Q: What is the target?

A: It is a membrane protein from Streptomyces, possibly just one domain of it.

Q: Here is the target's sequence: MPGHEAPADAAPSPLPAETALPSSAPGAAGSGTPTLAHPFRGSPALAWGDGADAIELPRAEAVGGLGADDVALALRRTKDFLIATNLDPAVLQGAQPTAAMALLDPKQPGTLPRLRRSLSDPDRDHDPLNLVTRFDPAEVRPAGGTVKVRGHMTFAAGQPGQVRVHADYTFVYPLVRAGAGADDDAPVARTVVRRELTMNLVDPVRWKATPGKLAIERYSSDTYNNECDVHDGYAHPVFPGTGPTGAPATGAAVDPYDRSRSLEGRKPDGCGVVTRT

And here is the starting design, a 92-residue minibinder: MSKNYKFIPSPNADDLSDGEDGPIPVEIKLADGEVKLQMGEAIHRNGVWWITFLTKDKDGEDVEVREDFGSDKEAFLAAVKNSSDELEDDDE

Modelled complex:
């Protein structure tokens, strides 16, 4: 197990893996202001897993006319997509998510063109943050090398010759302003992103599809602790002790750690202030 | 007006807010009689609904098809939900 050692004020052992939506939000987190040395201090995410290792695959079994090896491929490639869109350090700092795009089926007619359009010329209706986490490197940089991750992945048969992989993960990104030095008193902000994805892998005998590539069947995402009504294709974290500098917040305060209900079926509320990060 | 394709009902496409898209499976009968499935896209933007997917032209090359519903939300919803509406008995 790489590099994660409990800090002197550290959380207990990591939580057991999530296998289904929990029944409620986590309870009160510890107190304390985050720092560069302890970027998750005071966060429920302190007890979460680190990066890609927190994305645990269920055991593959044959479903829907696909064998276990094809299901395993679908699960692995869904994890690879989440890594490429949410954990790749270059992508987080604004690089093109070419590894993620390479996983997607070019025969799905809307997906790659829409993603490319959103990345090249973002606006309210073409938002790359719906699939990809991106920060502006002129504005912010990572506070440390860890992203905390919690969620689960399941699969089921879909249409004939199709497996559906459902992934529901929350990512917590600690950040400092780009000009901050190594000084441990730099303010730390935490952006929280929840992603819910349904991905398909299909039998190319039955389907008009590129073998081994994923189709996106459904996606929902929320980016929390972010400037309101900014549509430039980057997440803009709100730092402690400052108010938002963009459009005023308009929604009810939300708990970004509340994983008890699916994002699917939630109505957009314009912009949300969070209860915690 | 016989179509060589049929949309398979998809609850994901039912709930498209303006600016969203939703995948919708399409069953396509090819010129040689072969039937294939494809993941198409249903789109709602600026008050307009349409569905796109790929088919083959005479040379075997992929060609994008667009079925346009304009501002007619009810026609769109019927298309994304309607396998029973299209299963009228077509033999007499």
């Amino acid at each position: 197990m790489p590099g994660h050692e409990a800090p002197a004020d550290a959380a207990p052992s990591p939580l057991p893996a999530e296998t289904a939506l929990p029944s409620s939000a986590p309870g009160a987190a510890g107190s304390g202001t985050p720092t560069l040395a302890h970027p998750f201090r005071g966060s429920p995410a302190l007890a979460w897993g680190d990066g890609a290792d927190a994305i645990e695959l269920p055991r593959a079994e044959a479903v829907g006319g696909l064998g276990a090896d094809d299901v395993a491929l679908a699960l692995r490639r869904t994890k690879d997509f989440l890594i490429a869109t949410n954990l790749d350090p270059a992508v987080l700092q604004g690089a093109q998510p070419t590894a993620a795009m390479a996983l997607l089926d070019p025969k799905q007619p809307g997906t790659l063109p829409r993603l490319r359009r959103s990345l090249s010329d973002p606006d309210r209706d073409h938002d790359p943050l719906n699939l990809v986490t991106r920060f502006d490197p002129a504005e912010v940089r990572p506070a440390g090398g860890t992203v905390k991750v919690r969620g689960h992945m399941t699969f089921a048969a879909g249409q004939p010759g199709q497996v559906r992989v459902h992934a529901d993960y929350t990512f917590v990104y600690p950040l400092v302003r780009a000009g901050a030095g190594a000084d441990d008193d730099a303010p730390v902000a935490r952006t929280v992103v929840r992603r819910e994805l349904t991905m398909n892998l299909v039998d190319p005998v039955r389907w008009k599809a590129t073998p081994g590539k994923l189709a996106i069947e459904r996606y929902s995402s929320d980016t929390y602790n972010n400037e309101c009504d900014v549509h430039d294709g980057y997440a803009h974290p709100v730092f402690p002790g400052t108010g938002p500098t963009g459009a005023p917040a308009t929604g009810a305060a939300v708990d970004p750690y509340d994983r008890s209900r699916s994002l699917e079926g939630r109505k957009p509320d314009g912009c949300g202030v969070v209860t915690r990060t | 007006m016989s179509k060589n394709y049929k949309f398979i009902p998809s609850p994901n496409a039912d709930d498209l807010s303006d600016g969203e898209d939703g995948p919708i499976p399409v069953e396509i009968k090819l010129a040689d009689g072969e039937v294939k499935l494809q993941m198409g896209e249903a789109i709602h933007r600026n008050g307009v609904w349409w569905i796109t997917f790929l088919t083959k032209d005479k040379d075997g090359e992929d060609v994008e098809v667009r079925e346009d519903f304009g501002s007619d939300k009810e026609a769109f919803l019927a298309a994304v939900k309607n396998s029973s509406d299209e299963l009228e008995d077509d033999d007499e």

Where does it sit?

A: It lies across target loops, a helix bearing Arg114 and a strand bearing Glu217, mostly using its own second and third strands. All the structures and binding effects described here are computed, not measured.

Q: What happens when the binder's Leu37 goes to Gln?

A: That is predicted to diminish binding sharply. Leu37, on the third strand, forms backbone hydrogen bonds with target Arg206 and Lys208 and rests against Arg206 and Trp207. A polar amide may suit that aromatic neighbor less well, but this candidate cannot be placed reliably on the target.

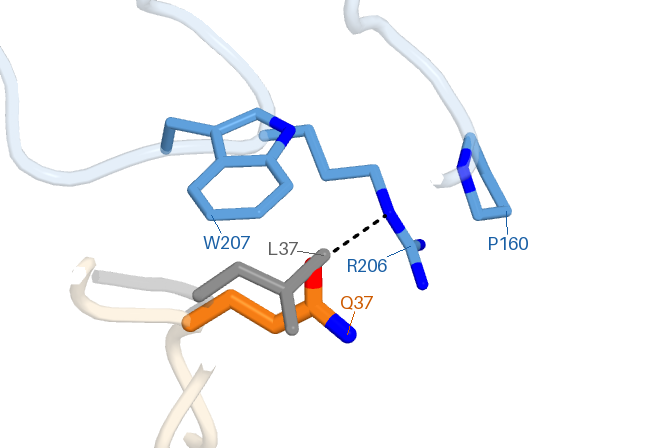
Binder Leu37 to Gln near target Arg206 and Trp207, with the old side chain gray, the new one orange and target residues blue. In every panel, a dashed line is a polar contact in that particular model; the discussion ignores those that don't recur across predictions.

Q: What about Lys36 to Arg with Leu37 to His?

A: The pair is predicted to diminish binding. Binder Lys36 originally hydrogen-bonds to the backbone of target Pro204 and Val205, so both mutations alter residues that meet the same loop. No dependable pose emerges, and their effects cannot be separated.

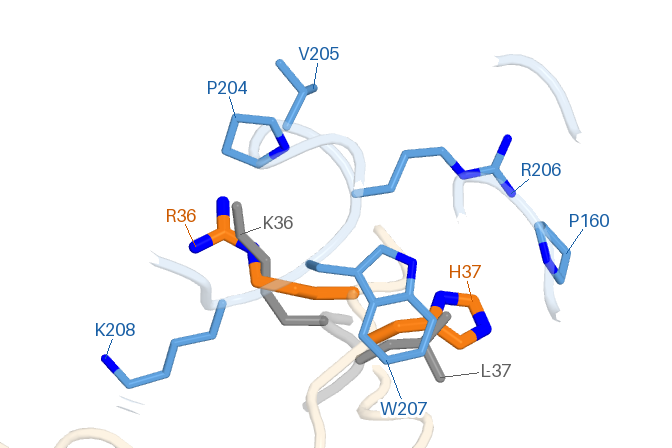
Binder Lys36 to Arg and Leu37 to His beside the target loop from Pro204 to Lys208.

Q: And Lys36 to Glu with Glu41 to Lys?

A: Together they are predicted to diminish binding greatly. Binder Glu41, also on the third strand, hydrogen-bonds to target Gln108 and Thr111, touches Gly110 and forms a salt bridge with Arg114. Lysine could repel that arginine, while Glu36 cannot donate the hydrogen bonds Lys36 does. Either might matter, though the new placement is uncertain.

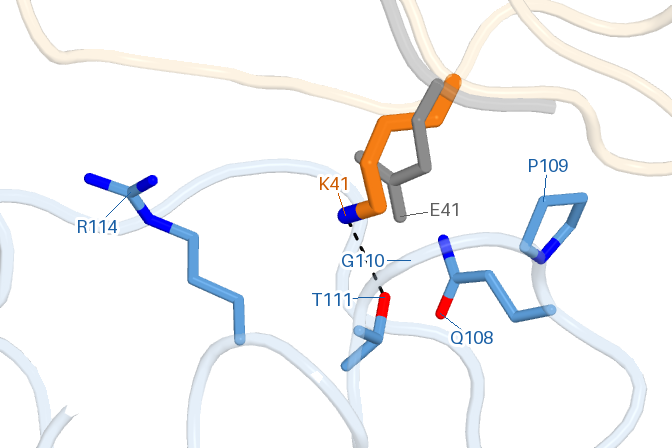
Binder Glu41 to Lys near target Gln108, Thr111 and Arg114.

Q: How does Glu41 to His fare alone?

A: It is predicted to diminish binding, so the starting design remains the running best. Histidine lacks the negative charge that pairs with target Arg114, and its ring may fit poorly by Gln108 and Thr111. Without a trustworthy pose, that is only an inference.

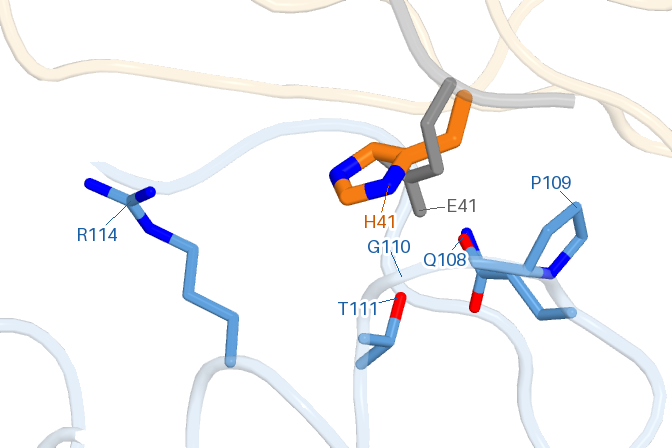
Binder Glu41 to His near target Gln108, Thr111 and Arg114.

Q: What does Arg45 to Glu do?

A: This mutation is predicted to boost binding greatly, and the candidate becomes the running best. Binder Arg45, on the third strand, hydrogen-bonds to target His126, whereas Glu45 has no consistent partner here, so direct contacts do not explain the gain. A negative charge may simply be more welcome in the neighborhood of target Arg114.

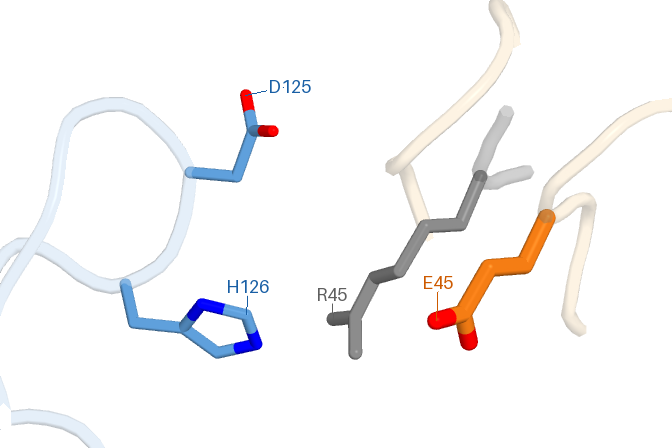
Binder Arg45 to Glu with target Asp125 and His126.

Q: With Glu45 kept, what about Glu41 to Thr?

A: Threonine is predicted to diminish binding. In the running best, binder Glu41 just leans on target Pro109, and Thr41 hydrogen-bonds to that proline's backbone. Binder Gly19, Ile43 and Glu45 gain contacts with target Arg114, while binder Lys36 loses its bond to target Pro204. These changes offer no clear reason for the decline.

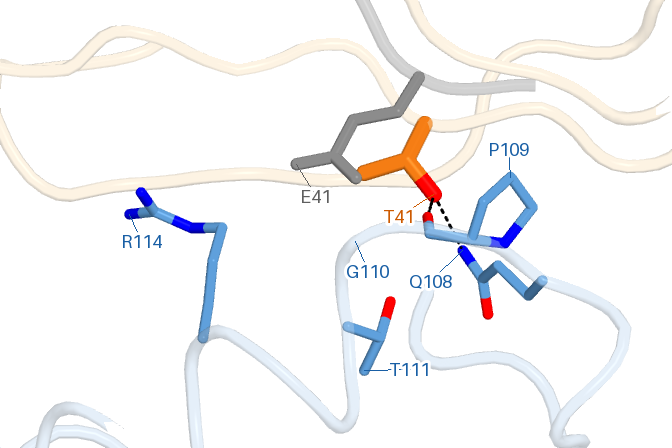
Binder Glu41 to Thr near target Pro109, Thr111 and Arg114.

Q: And Pro23 to Arg?

A: That is predicted to diminish binding severely. Binder Pro23, on the second strand, sits against target Glu217. Arginine instead hydrogen-bonds to target Gln159 and lies against Pro160 and Trp207. The binder shifts, and its Met39 loses contact with target Trp207, suggesting that the original arrangement cannot accommodate so long a side chain.

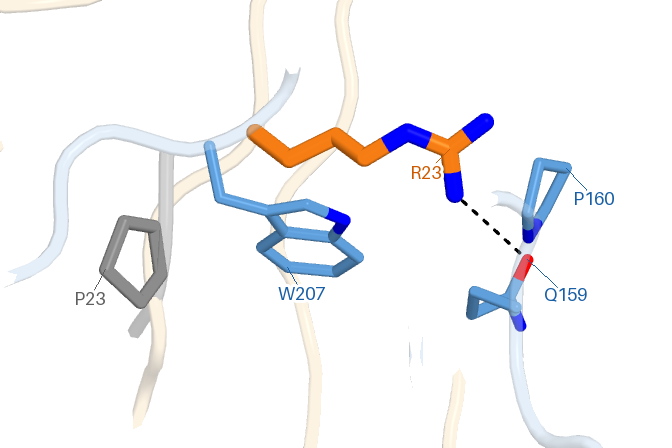
Binder Pro23 to Arg near target Gln159, Pro160 and Trp207, with the old binder laid onto the new pose.

Q: What comes of Lys56 to Glu?

A: The swap is predicted to boost binding strongly, and it joins Glu45 in the running best. Binder Lys56, on the fourth strand, holds a positive charge close to target Lys208. Glutamate nestles against that lysine and forms a salt bridge, probably turning repulsion into attraction. Binder Ile28 and Leu54 also gain contact with it, and binder Glu45 pairs with target Arg114.

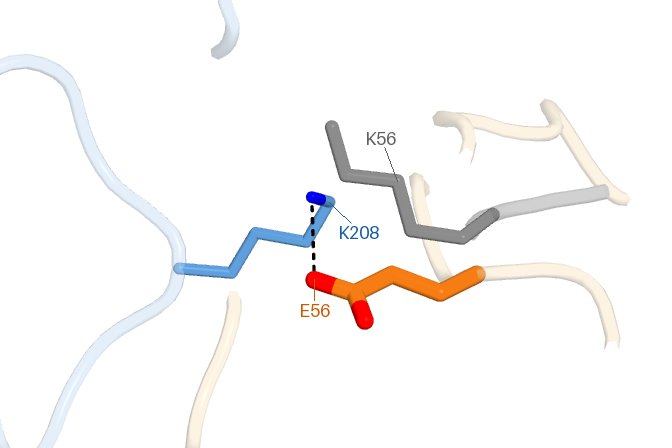
Binder Lys56 to Glu beside target Lys208.

Q: On that design, what about Gly19 to Arg with Leu37 to Gln?

A: This candidate is predicted to diminish binding. On the second strand, binder Gly19 hydrogen-bonds through its backbone to target Arg114, while Arg19 engages target Tyr219 instead. Binder Gln37 keeps leucine's backbone bonds and its contact with target Trp207. Despite some new contacts elsewhere, binder Asn12, Met39 and Glu45 lose links to target Glu217, Trp207 and Arg114, respectively. Gln37 is unfavorable alone in the starting design, so it may contribute here, but the role of Arg19 is unresolved.

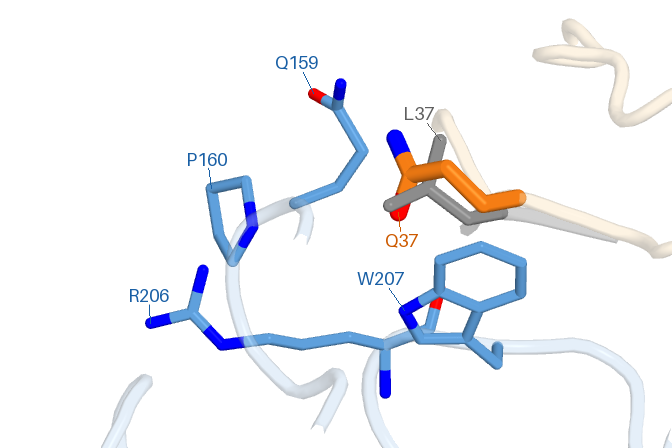
Binder Leu37 to Gln near target Gln159, Pro160, Arg206 and Trp207.

Q: How about Pro23 to Ala with Glu41 to Asn?

A: They are predicted to boost binding, and both enter the running best. Binder Ala23 still touches target Glu217 and adds a backbone-to-backbone hydrogen bond with it, plausibly because alanine has the backbone NH that proline lacks. Binder Glu41 hydrogen-bonds to target Gln108 and Thr111 in the preceding best design. Asn41 keeps the Thr111 bond, rests against Gln108 and bonds to the backbone of target Pro109. Neither mutation appears alone, so the credit belongs to the pair.

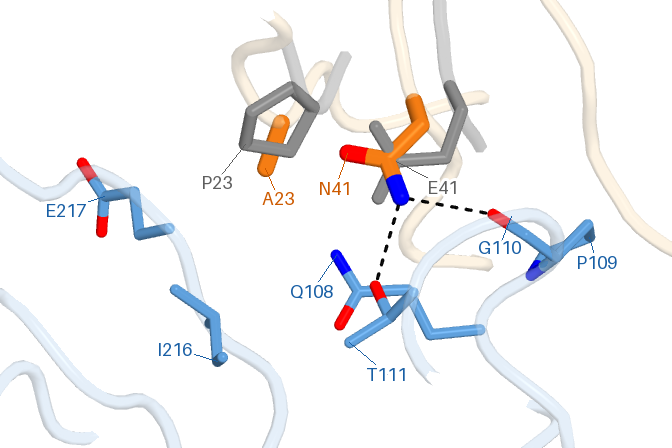
Binder Pro23 to Ala and Glu41 to Asn with target Gln108, Pro109, Thr111 and Glu217.

Q: What about Gln38 to Met with Glu56 to Asp?

A: Predicted binding is about the same, and the running best stands. Binder Met38 stays against target Lys208 but gives up glutamine's hydrogen bond to the Lys107 backbone. The shorter Asp56 hardly reaches Lys208, losing the salt bridge. Binder Lys36 regains its bond to target Pro204, which may compensate. Removing the positive charge at position 56 may also matter more than forming the bridge.

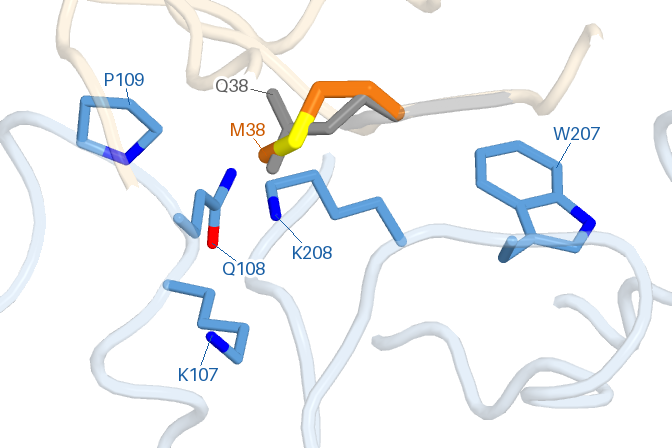
Binder Gln38 to Met near target Lys107 and Lys208.

Q: And Asp62 to Glu?

A: Binding is expected to stay roughly level, so Asp62 remains. Either acid at this position on the binder's fifth strand forms salt bridges with target Lys107 and Lys208. Glutamate adds packing against Lys208 while binder Glu56 loses it. Charge seems to count for more than length here.

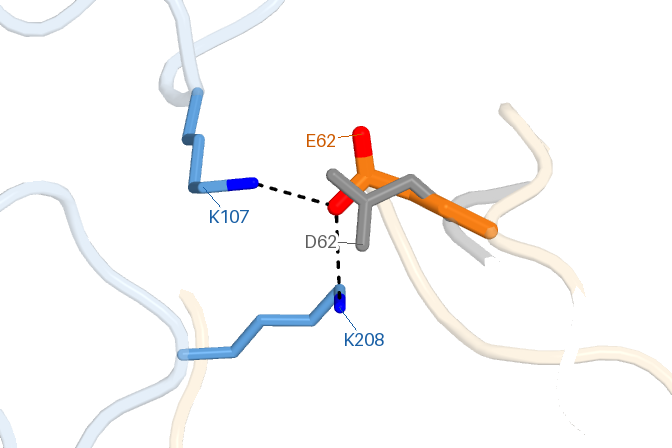
Binder Asp62 to Glu with target Lys107 and Lys208.

Q: What does Leu37 to Ile do?

A: It makes little predicted difference and is not carried forward. Isoleucine preserves the backbone bonds to target Arg206 and Lys208 and the contact with Trp207, consistent with a similarly sized hydrophobic residue doing the same job.

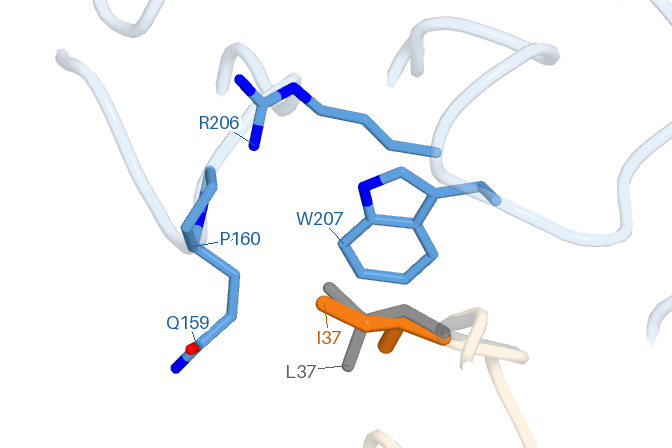
Binder Leu37 to Ile near target Arg206 and Trp207.

Q: How do Ile8 to Val and Gln38 to Asn fare?

A: They leave predicted binding essentially unchanged, and neither is kept. In a binder loop, Ile8 rests on target Gln159, which the smaller valine only grazes. Binder Asn38 retains the bond to the target's Lys107 backbone and trades packing against Lys208 for a bond to its backbone. The effects may be small or may cancel.

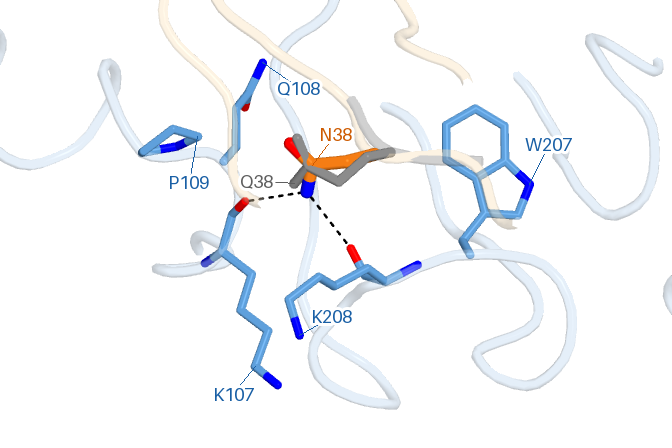
Binder Gln38 to Asn near target Lys107 and Lys208.

Q: And Glu20 to Gln with Gly40 to Phe?

A: This combination is predicted to diminish binding sharply. Binder Glu20, on the second strand, forms a salt bridge with target Lys267, whereas neutral Gln20 merely brushes Arg114 and Tyr219. Binder Gly40, on the third strand, lightly touches target Gln108 and Pro109, and phenylalanine finds no lasting contact. The lost charge, the added bulk or both could be responsible.

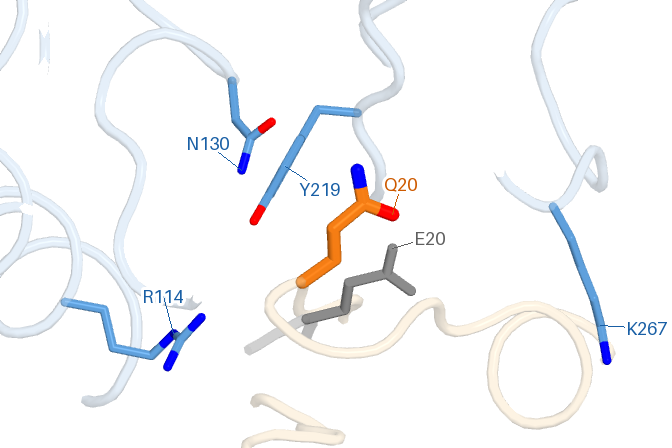
Binder Glu20 to Gln with target Arg114, Tyr219 and Lys267.

Q: Which candidate ranks highest overall?

A: The one carrying Pro23 to Ala, Glu41 to Asn, Arg45 to Glu and Lys56 to Glu. It is predicted to bind far better than the start, with a confidently modelled interface.

Its sequence is: MSKNYKFIPSPNADDLSDGEDGAIPVEIKLADGEVKLQMGNAIHENGVWWITFLTEDKDGEDVEVREDFGSDKEAFLAAVKNSSDELEDDDE

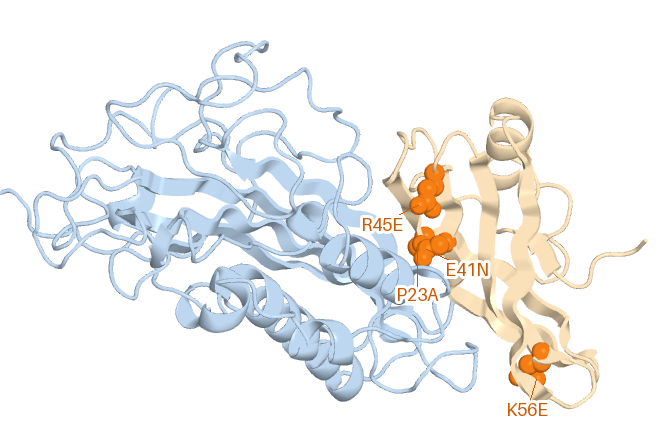
The whole final complex, with the target pale blue, the binder pale orange and side chains that differ from the start as orange spheres.

Q: What does this target want from a binder?

A: The predictions favor acidic residues facing its basic ones. Binder Glu56 and Asp62 meet target Lys208, with Asp62 also reaching Lys107. Binder Asp21 and Glu45 pair with target Arg114, and binder Glu20 with target Lys267. The clearest gains come from replacing positive charges at binder positions 45 and 56 with glutamate.

They also favor backbone pairing, with Leu or Ile at binder position 37 beside target Trp207, which binder Met39 also contacts. Small Ala23 against target Glu217 is favored in combination with polar Asn41 by target Gln108, Pro109 and Thr111. Binder position 38 appears more tolerant.

On the binder, the predictions argue against Arg45, Lys56, Arg23, Gln37, and His or Thr at 41. Reversing the charges at 36 and 41, or combining Gln20 with Phe40, is strongly disfavored too, though that evidence applies only to the pairs.